# Designing an antibody against fibroblast growth factor 2

Target, fibroblast growth factor 2 (residues unprefixed): MAASGITSLPALPEDGGAAFPPGHFKDPKRLYCKNGGFFLRIHPDGRVDGVREKSDPHVKLQLQAEERGVVSIKGVCANRYLAMKEDGRLLASKCVTEECFFFERLESNNYNTYRSRKYSSWYVALKRTGQYKLGSKTGPGQKAILFLPMSAKS

Starting antibody Fv (heavy chain H:, light chain L:, each numbered sequentially): VH: DVQLVESGGGLVQPGGSRKLSCAASGFDLSSFFLHWVRQAPEKGLEWVAYIGRTKYGTYYADTVKGRFTISRDNPKNTLFLQMTSLRSEDTAMYYCARDTLVEKVQVYVIDVWGAGTTVTVSS VL: DIQLTQSPASLAVSLGQRVTISCRASESLIKYGYVDMQWYQQKPGQPPKLLIYAATYLQSGVPARFSGSGSGTDFSLNIHPVEEDDIAMYFCQQQRVPPDTFGGGTKLEIK

Predicted starting complex, target first:
């Protein structure tokens, strides 16, 4: 069993990057995946993948606090909410459902993970190819599940 | 000035119903998560219910589950607690409370409490 | 459910003395490297007021004579020196795992 250890306390983010005000995020974000350096992208047709080009209009995301430690993730241009399906597919839905909620957790390495609230063993993840990783193949400790929220304000 | 004001309490017979209201002023209720917490006479605090941004984020204490419903009307800046099938054990001061994130330590706290409204369940 | 046990249930002290109030949790309150434990003060006839968050951090506007300490499952609220304004009930609270729970409370009186 890999020891999580008693690591050093998580550093308080200097800019508050891991801490979100309750209720509402005002500025859009890009979610930068540590695995391959892709930004999470939500297409107008509901497809989900990653792209390295930060100027792509579909990497602009609105994170909304839904409850303590839980967010929804909306593509600003697509006007669709990221959803994890029962078979582990990621897609983006026009309507908010229970599948659109993710636990947001600050990890000890200052990256966030986004874990499905409904399918609570599975994470939002991108492969090194820029394709999303099927939720059933995700788990703690993988680079693929680590995202850095970055300002998308122009 | 940030404030929460409860209303709708009073005397009610066992089995009866009562709807509590909590009006927020000085802040936008839609930006916050909210609680109801109660305190029986000469007793401690008991958490009752919690609401996030949507109906999918509602939670209840086991003692009230199925009888109480928490809801919010964000345009009116108001939180509600609908109580039904009231029992003598529900007699308490009911507080609404604002839940907020303390960014530097990543914990949620109850930073604003209302003055409370009393519900007395008695024949 | 996480149970919080406070002790003592009540105490009376002289002005200027030190008070220590204990809170013990039935399981660790550490979540992702942070401690999810708060202290509230409730003066007679008033709603609760936040004193201490994350076990050790003083809420804005709370006098420095209040302090919190503790690790794992054992926590303390300290008041030194005790003043007449401190007559109140004191509650610990956790929000690590639903449902939220409070300690049973400690009543502080001045002799």

All structures and binding effects here are computed predictions, not measurements.

## The heavy-chain loops around target Gln64 to Arg68

Problem: H:Arg53 lies against Gln64 and holds Glu66 through a salt bridge and a backbone hydrogen bond; H:Lys104 grazes Leu12. Is the H:Arg53His + H:Lys104Leu design worse at binding than its parent, the starting sequence?

Solution: Yes, it is predicted to be far worse, with no reliable binding pose. Losing two positive charges may weaken attraction to this acidic stretch.

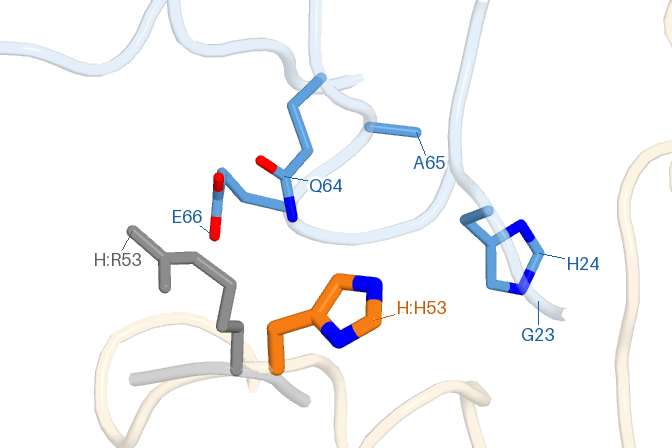
H:Arg53His near Gln64 and Glu66, with the old side chain gray, the new one orange and target residues blue. Here and below, any dashes link polar atoms that lie close in one sampled model; the text goes by what most predictions agree on, which may be fewer bonds.

Problem: H:Phe33 rests on Pro22 and Ala65 through Arg68; H:Thr54 brushes Glu66 and Phe101. How does H:Phe33Tyr + H:Thr54Gln change affinity?

Solution: It probably lowers it sharply, as no convincing complex is predicted. The larger side chains may not fit.

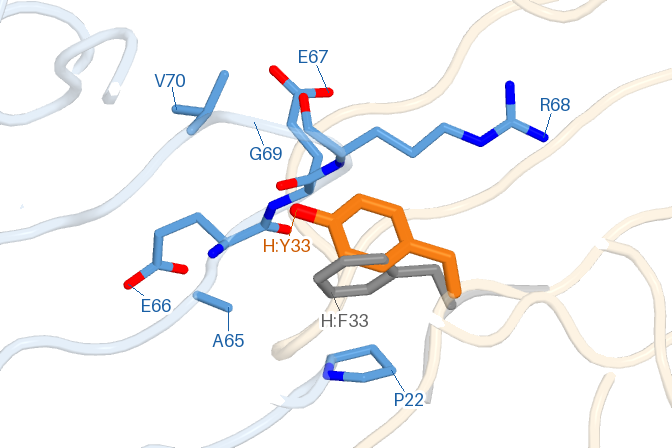
H:Phe33Tyr, overlaid on the parent pose, near Pro22 and Ala65 through Arg68.

Problem: H:Gly52 skims Glu66 and Glu67; H:Tyr56 contacts Glu98 and Phe101, and its backbone hydrogen-bonds to Arg117. Is the binder improved by H:Gly52Arg + H:Tyr56Asn?

Solution: It appears not; predicted binding worsens greatly, and the pose becomes uncertain. Crowding by arginine or lost aromatic packing could be responsible.

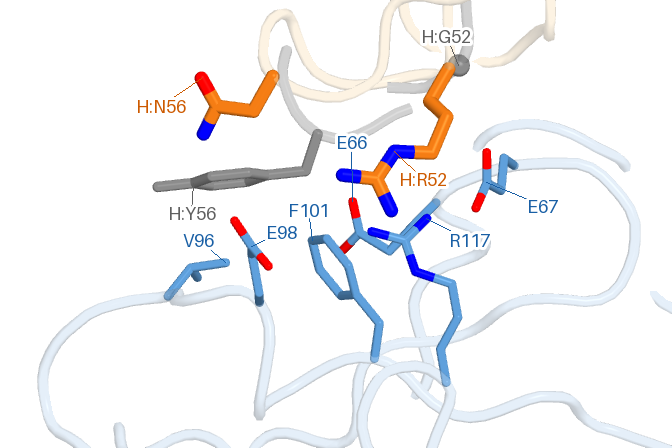
H:Gly52Arg + H:Tyr56Asn, overlaid on the parent pose, near Glu66, Glu98 and Phe101.

Problem: H:Phe33 and H:Tyr50 both press against Glu67 and Arg68, the tyrosine also hydrogen-bonding to the Arg68 backbone. Verdict on H:Phe33Asn + H:Tyr50Asn?

Solution: Highly detrimental in prediction, with no dependable pose. Small, polar asparagines probably cannot replace two broad rings.

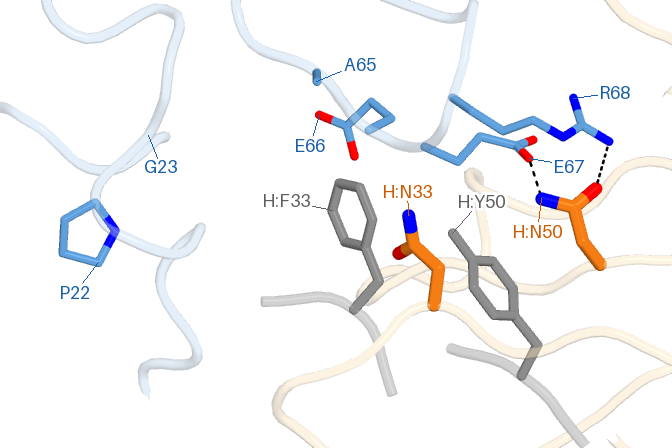
H:Phe33Asn + H:Tyr50Asn near Pro22, Glu67 and Arg68.

Problem: H:Phe32 sits against Pro22, and H:Tyr56 against Glu98 and Phe101. Does H:Phe32Gly + H:Tyr56Asn render the binder less effective?

Solution: Yes, it is expected to be much less effective, and cannot be placed reliably. Removing both rings likely costs packing, and glycine may loosen its loop.

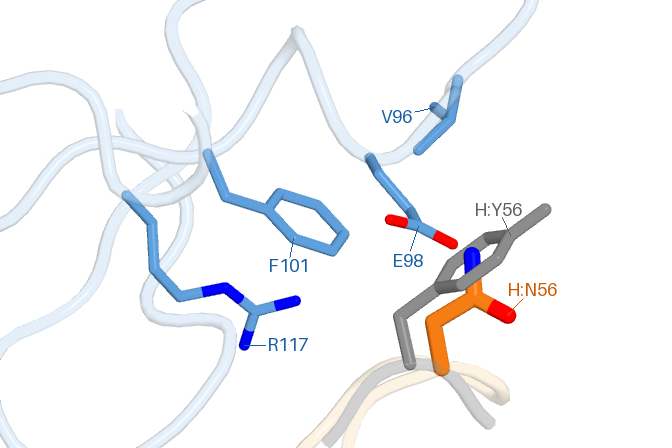
H:Tyr56Asn, overlaid on the parent pose, near Glu98, Phe101 and Arg117.

Problem: H:Ser31 lightly touches Pro22 and Gly23, while H:Phe33 spans Pro22 and Ala65 through Arg68. Is H:Ser31Ala + H:Phe33Val worse than the parent sequence?

Solution: Yes, modelled binding is far worse, without a settled pose. Valine is hydrophobic but may be too short, though the alanine could also contribute.

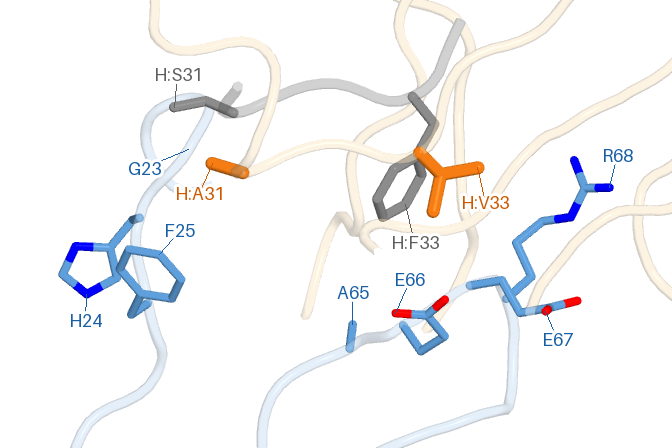
H:Ser31Ala + H:Phe33Val near Gly23 and Ala65 through Arg68.

Problem: H:Tyr50 contacts Glu67 and Arg68, with a hydrogen bond to the latter's backbone; L:Val35 has no lasting target contact. How does H:Tyr50Trp + L:Val35Thr change affinity?

Solution: It raises predicted affinity, and this design becomes the parent sequence. Tryptophan keeps the packing without the hydrogen bond. The pose shifts, ending the packing of H:Asp99 against Arg68 and L:Tyr32 against Arg105. A broader ring may suit this spot, but the contacts do not clearly explain the gain.

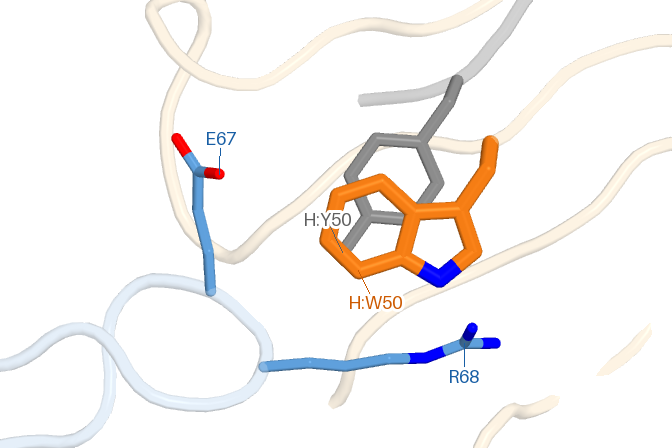
H:Tyr50Trp beside Glu67 and Arg68.

## The target's N-terminal loop and the Glu66 strand

Problem: Neither H:Glu103 nor L:Tyr32 now touches the target consistently. Is the binder improved by H:Glu103Tyr + L:Tyr32Arg?

Solution: It appears not; predicted binding hardly changes, so the parent sequence stays. H:Tyr103 meets Leu9, Pro10, Leu12 and Phe20, while L:Arg32 hydrogen-bonds to the Leu106 backbone. Repulsion between L:Arg32 and nearby Arg105 may offset these gains.

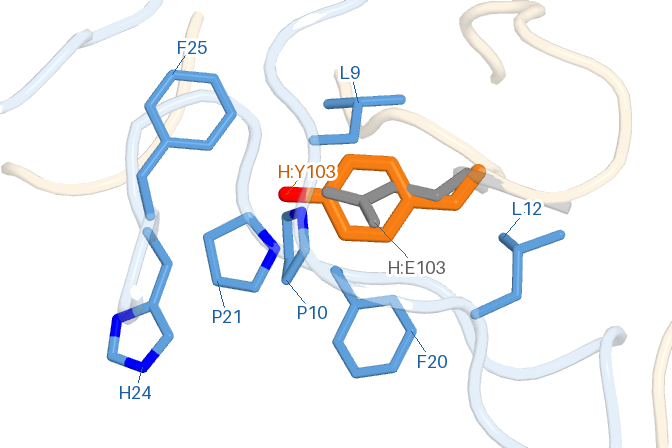
H:Glu103Tyr near Leu9, Pro10, Leu12 and Phe20.

Problem: H:Arg53 contacts Gln64 and pairs with Glu66; H:Lys104 has no stable target partner. Verdict on H:Arg53Gln + H:Lys104Tyr?

Solution: Strongly detrimental to computed binding, with no trustworthy pose. Glutamine cannot form the salt bridge, which may matter, but again two positive charges disappear together.

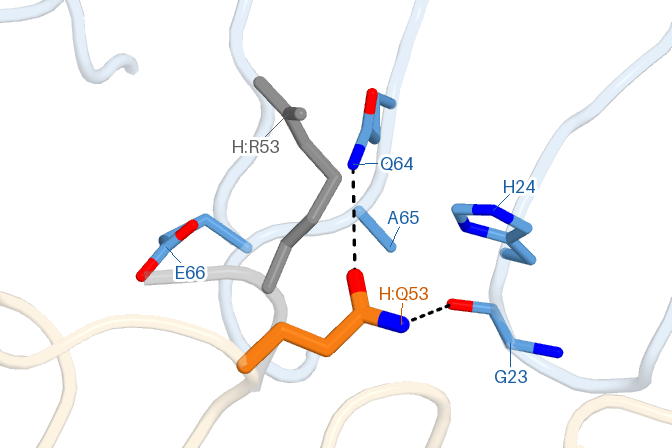
H:Arg53Gln near Gln64 and Glu66.

Problem: H:Thr54 just reaches Glu66 and Phe101; H:Asp111 makes no persistent target contact. Does H:Thr54Ser + H:Asp111Arg render the binder less effective?

Solution: Yes, far less effective in prediction, and no clear pose emerges. The contacts do not explain this; the charge reversal might disturb CDR-H3.

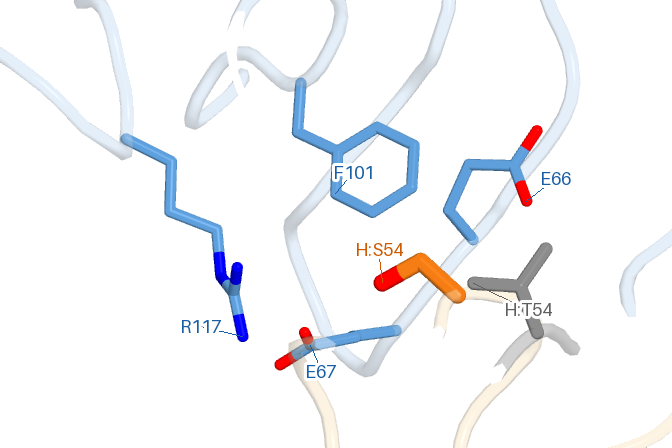
H:Thr54Ser, overlaid on the parent pose, near Glu66 and Phe101.

Problem: H:Gly57 grazes Glu67 and Arg117, while H:Glu103 lacks a regular target contact. Is H:Gly57Ser + H:Glu103Tyr worse than the parent sequence?

Solution: No, it is predicted to be far better, and both replacements are kept. H:Ser57 hydrogen-bonds to Glu66 and Arg117, and H:Tyr103 meets Leu9. In the shifted pose, H:Arg53 gains a hydrogen bond to Gln64 and H:Thr54 bonds to Glu66, while some Arg68 contacts disappear. The richer polar network plausibly helps, though neither replacement is tested alone.

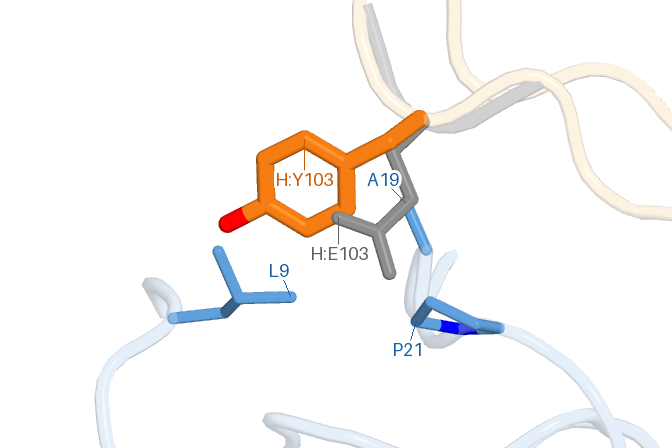
H:Glu103Tyr near Leu9, Ala19 and Pro21, with the parent overlaid on the new pose.

Problem: H:Gln106 and L:Tyr32 have no sustained contact with the target. How does H:Gln106Phe + L:Tyr32Arg change affinity?

Solution: It is expected to raise it, and both join the parent sequence. H:Phe106 nestles among Leu9, Pro10, Ala18, Ala19 and Phe20, and L:Arg32 reaches Leu12. As the pose moves, H:Tyr103 leaves Leu9 and H:Phe33 leaves Pro22. Burying nonpolar surface may outweigh the like charges now close together: L:Arg32 with Arg105, and L:Lys31 with Arg68.

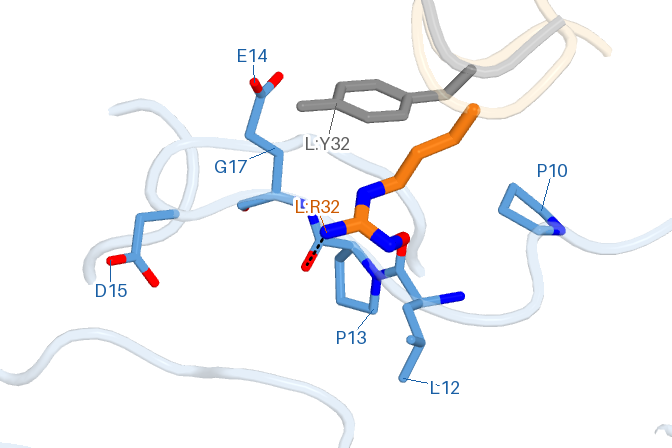
L:Tyr32Arg near Pro10, Leu12 and Pro13.

## Around target Glu67 and Phe20

Problem: H:Trp50 leans on Glu67; L:Tyr34 no longer contacts the target consistently. Is the binder improved by H:Trp50Ile + L:Tyr34Leu?

Solution: It appears not; modelled binding worsens. H:Ile50 only brushes Arg68, and L:Leu34 finds no partner. Although the pose shifts to give H:Asp99 a salt bridge with Arg68, losing the ring against Glu67 may cost more.

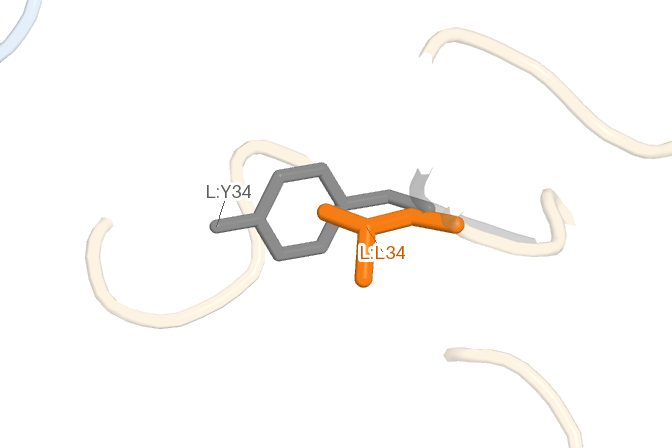
L:Tyr34Leu, with the parent overlaid on the new pose and no target residue near enough to draw.

Problem: H:Gly52 skims Glu66; H:Arg53 lies against Gln64, pairs backbones with Glu66 and hydrogen-bonds to Ser72. Verdict on H:Gly52His + H:Arg53Trp?

Solution: Severely detrimental in prediction, leaving no credible pose. Adjacent bulky rings may keep this loop from approaching the target strand.

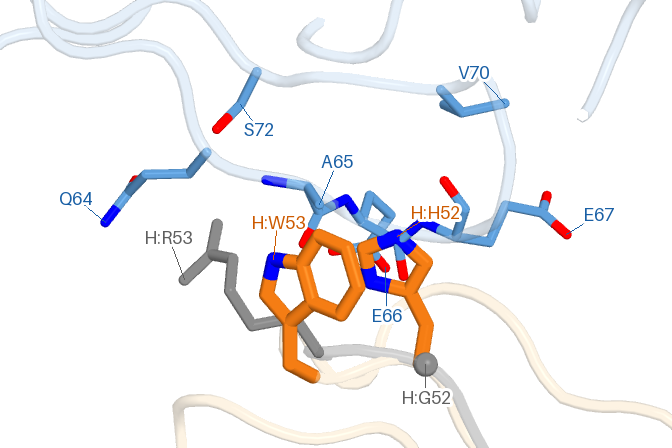
H:Gly52His + H:Arg53Trp, overlaid on the parent pose, near Gln64, Glu66 and Ser72.

Problem: H:Tyr59 rests against Glu67 and hydrogen-bonds to it; H:Phe106 covers the patch around Leu9 and Phe20. Does H:Tyr59Leu + H:Phe106Leu render the binder less effective?

Solution: Yes, computed binding is much weaker. In an altered pose, H:Leu59 touches Met1 instead, H:Leu106 retains only Phe20, and H:Thr54 loses its hydrogen bonds to Glu66. The leucines probably lack the necessary breadth, and neither offers a hydroxyl.

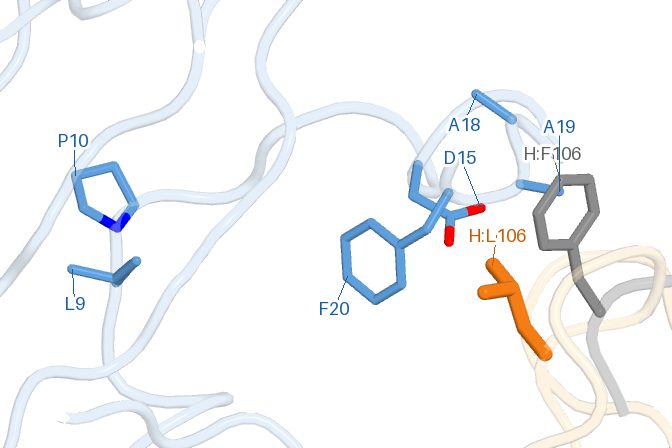
H:Phe106Leu near Leu9, Pro10 and Phe20.

## What this target wants

The best design, predicted to bind far better than the start, carries H:Tyr50Trp + H:Gly57Ser + H:Glu103Tyr + H:Gln106Phe + L:Tyr32Arg + L:Val35Thr.

Its sequence: VH: DVQLVESGGGLVQPGGSRKLSCAASGFDLSSFFLHWVRQAPEKGLEWVAWIGRTKYSTYYADTVKGRFTISRDNPKNTLFLQMTSLRSEDTAMYYCARDTLVYKVFVYVIDVWGAGTTVTVSS VL: DIQLTQSPASLAVSLGQRVTISCRASESLIKRGYTDMQWYQQKPGQPPKLLIYAATYLQSGVPARFSGSGSGTDFSLNIHPVEEDDIAMYFCQQQRVPPDTFGGGTKLEIK

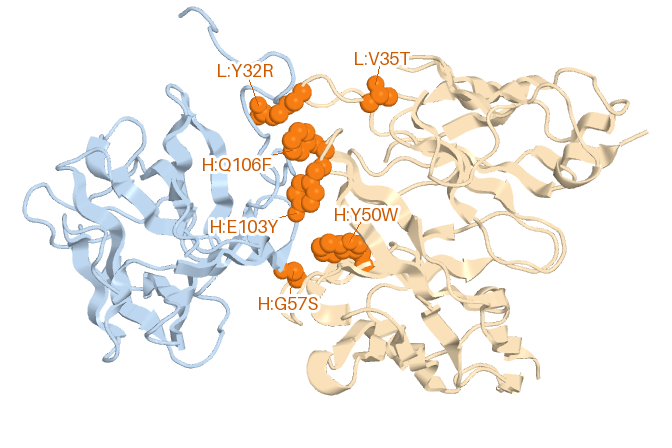
The final complex, with the target pale blue, the binder pale orange and the replaced side chains as orange spheres.

Because replacements come in pairs, individual preferences are inferred. The predictions favor a polar CDR-H2 along Gln64 to Glu67: long, positive H:Arg53, with hydroxyl-bearing H:Thr54, H:Ser57 and H:Tyr59. They also favor aromatic packing: H:Phe33 and H:Trp50 against that strand, H:Tyr56 near Phe101, H:Tyr108 on Arg68, and H:Tyr103 and H:Phe106 on nonpolar parts of the N-terminal loop.

They disfavor designs that add bulk at H:Gly52, replace H:Phe33 or H:Arg53, or trade contacting rings for smaller side chains. Reversing the charge of H:Asp111 also looks risky.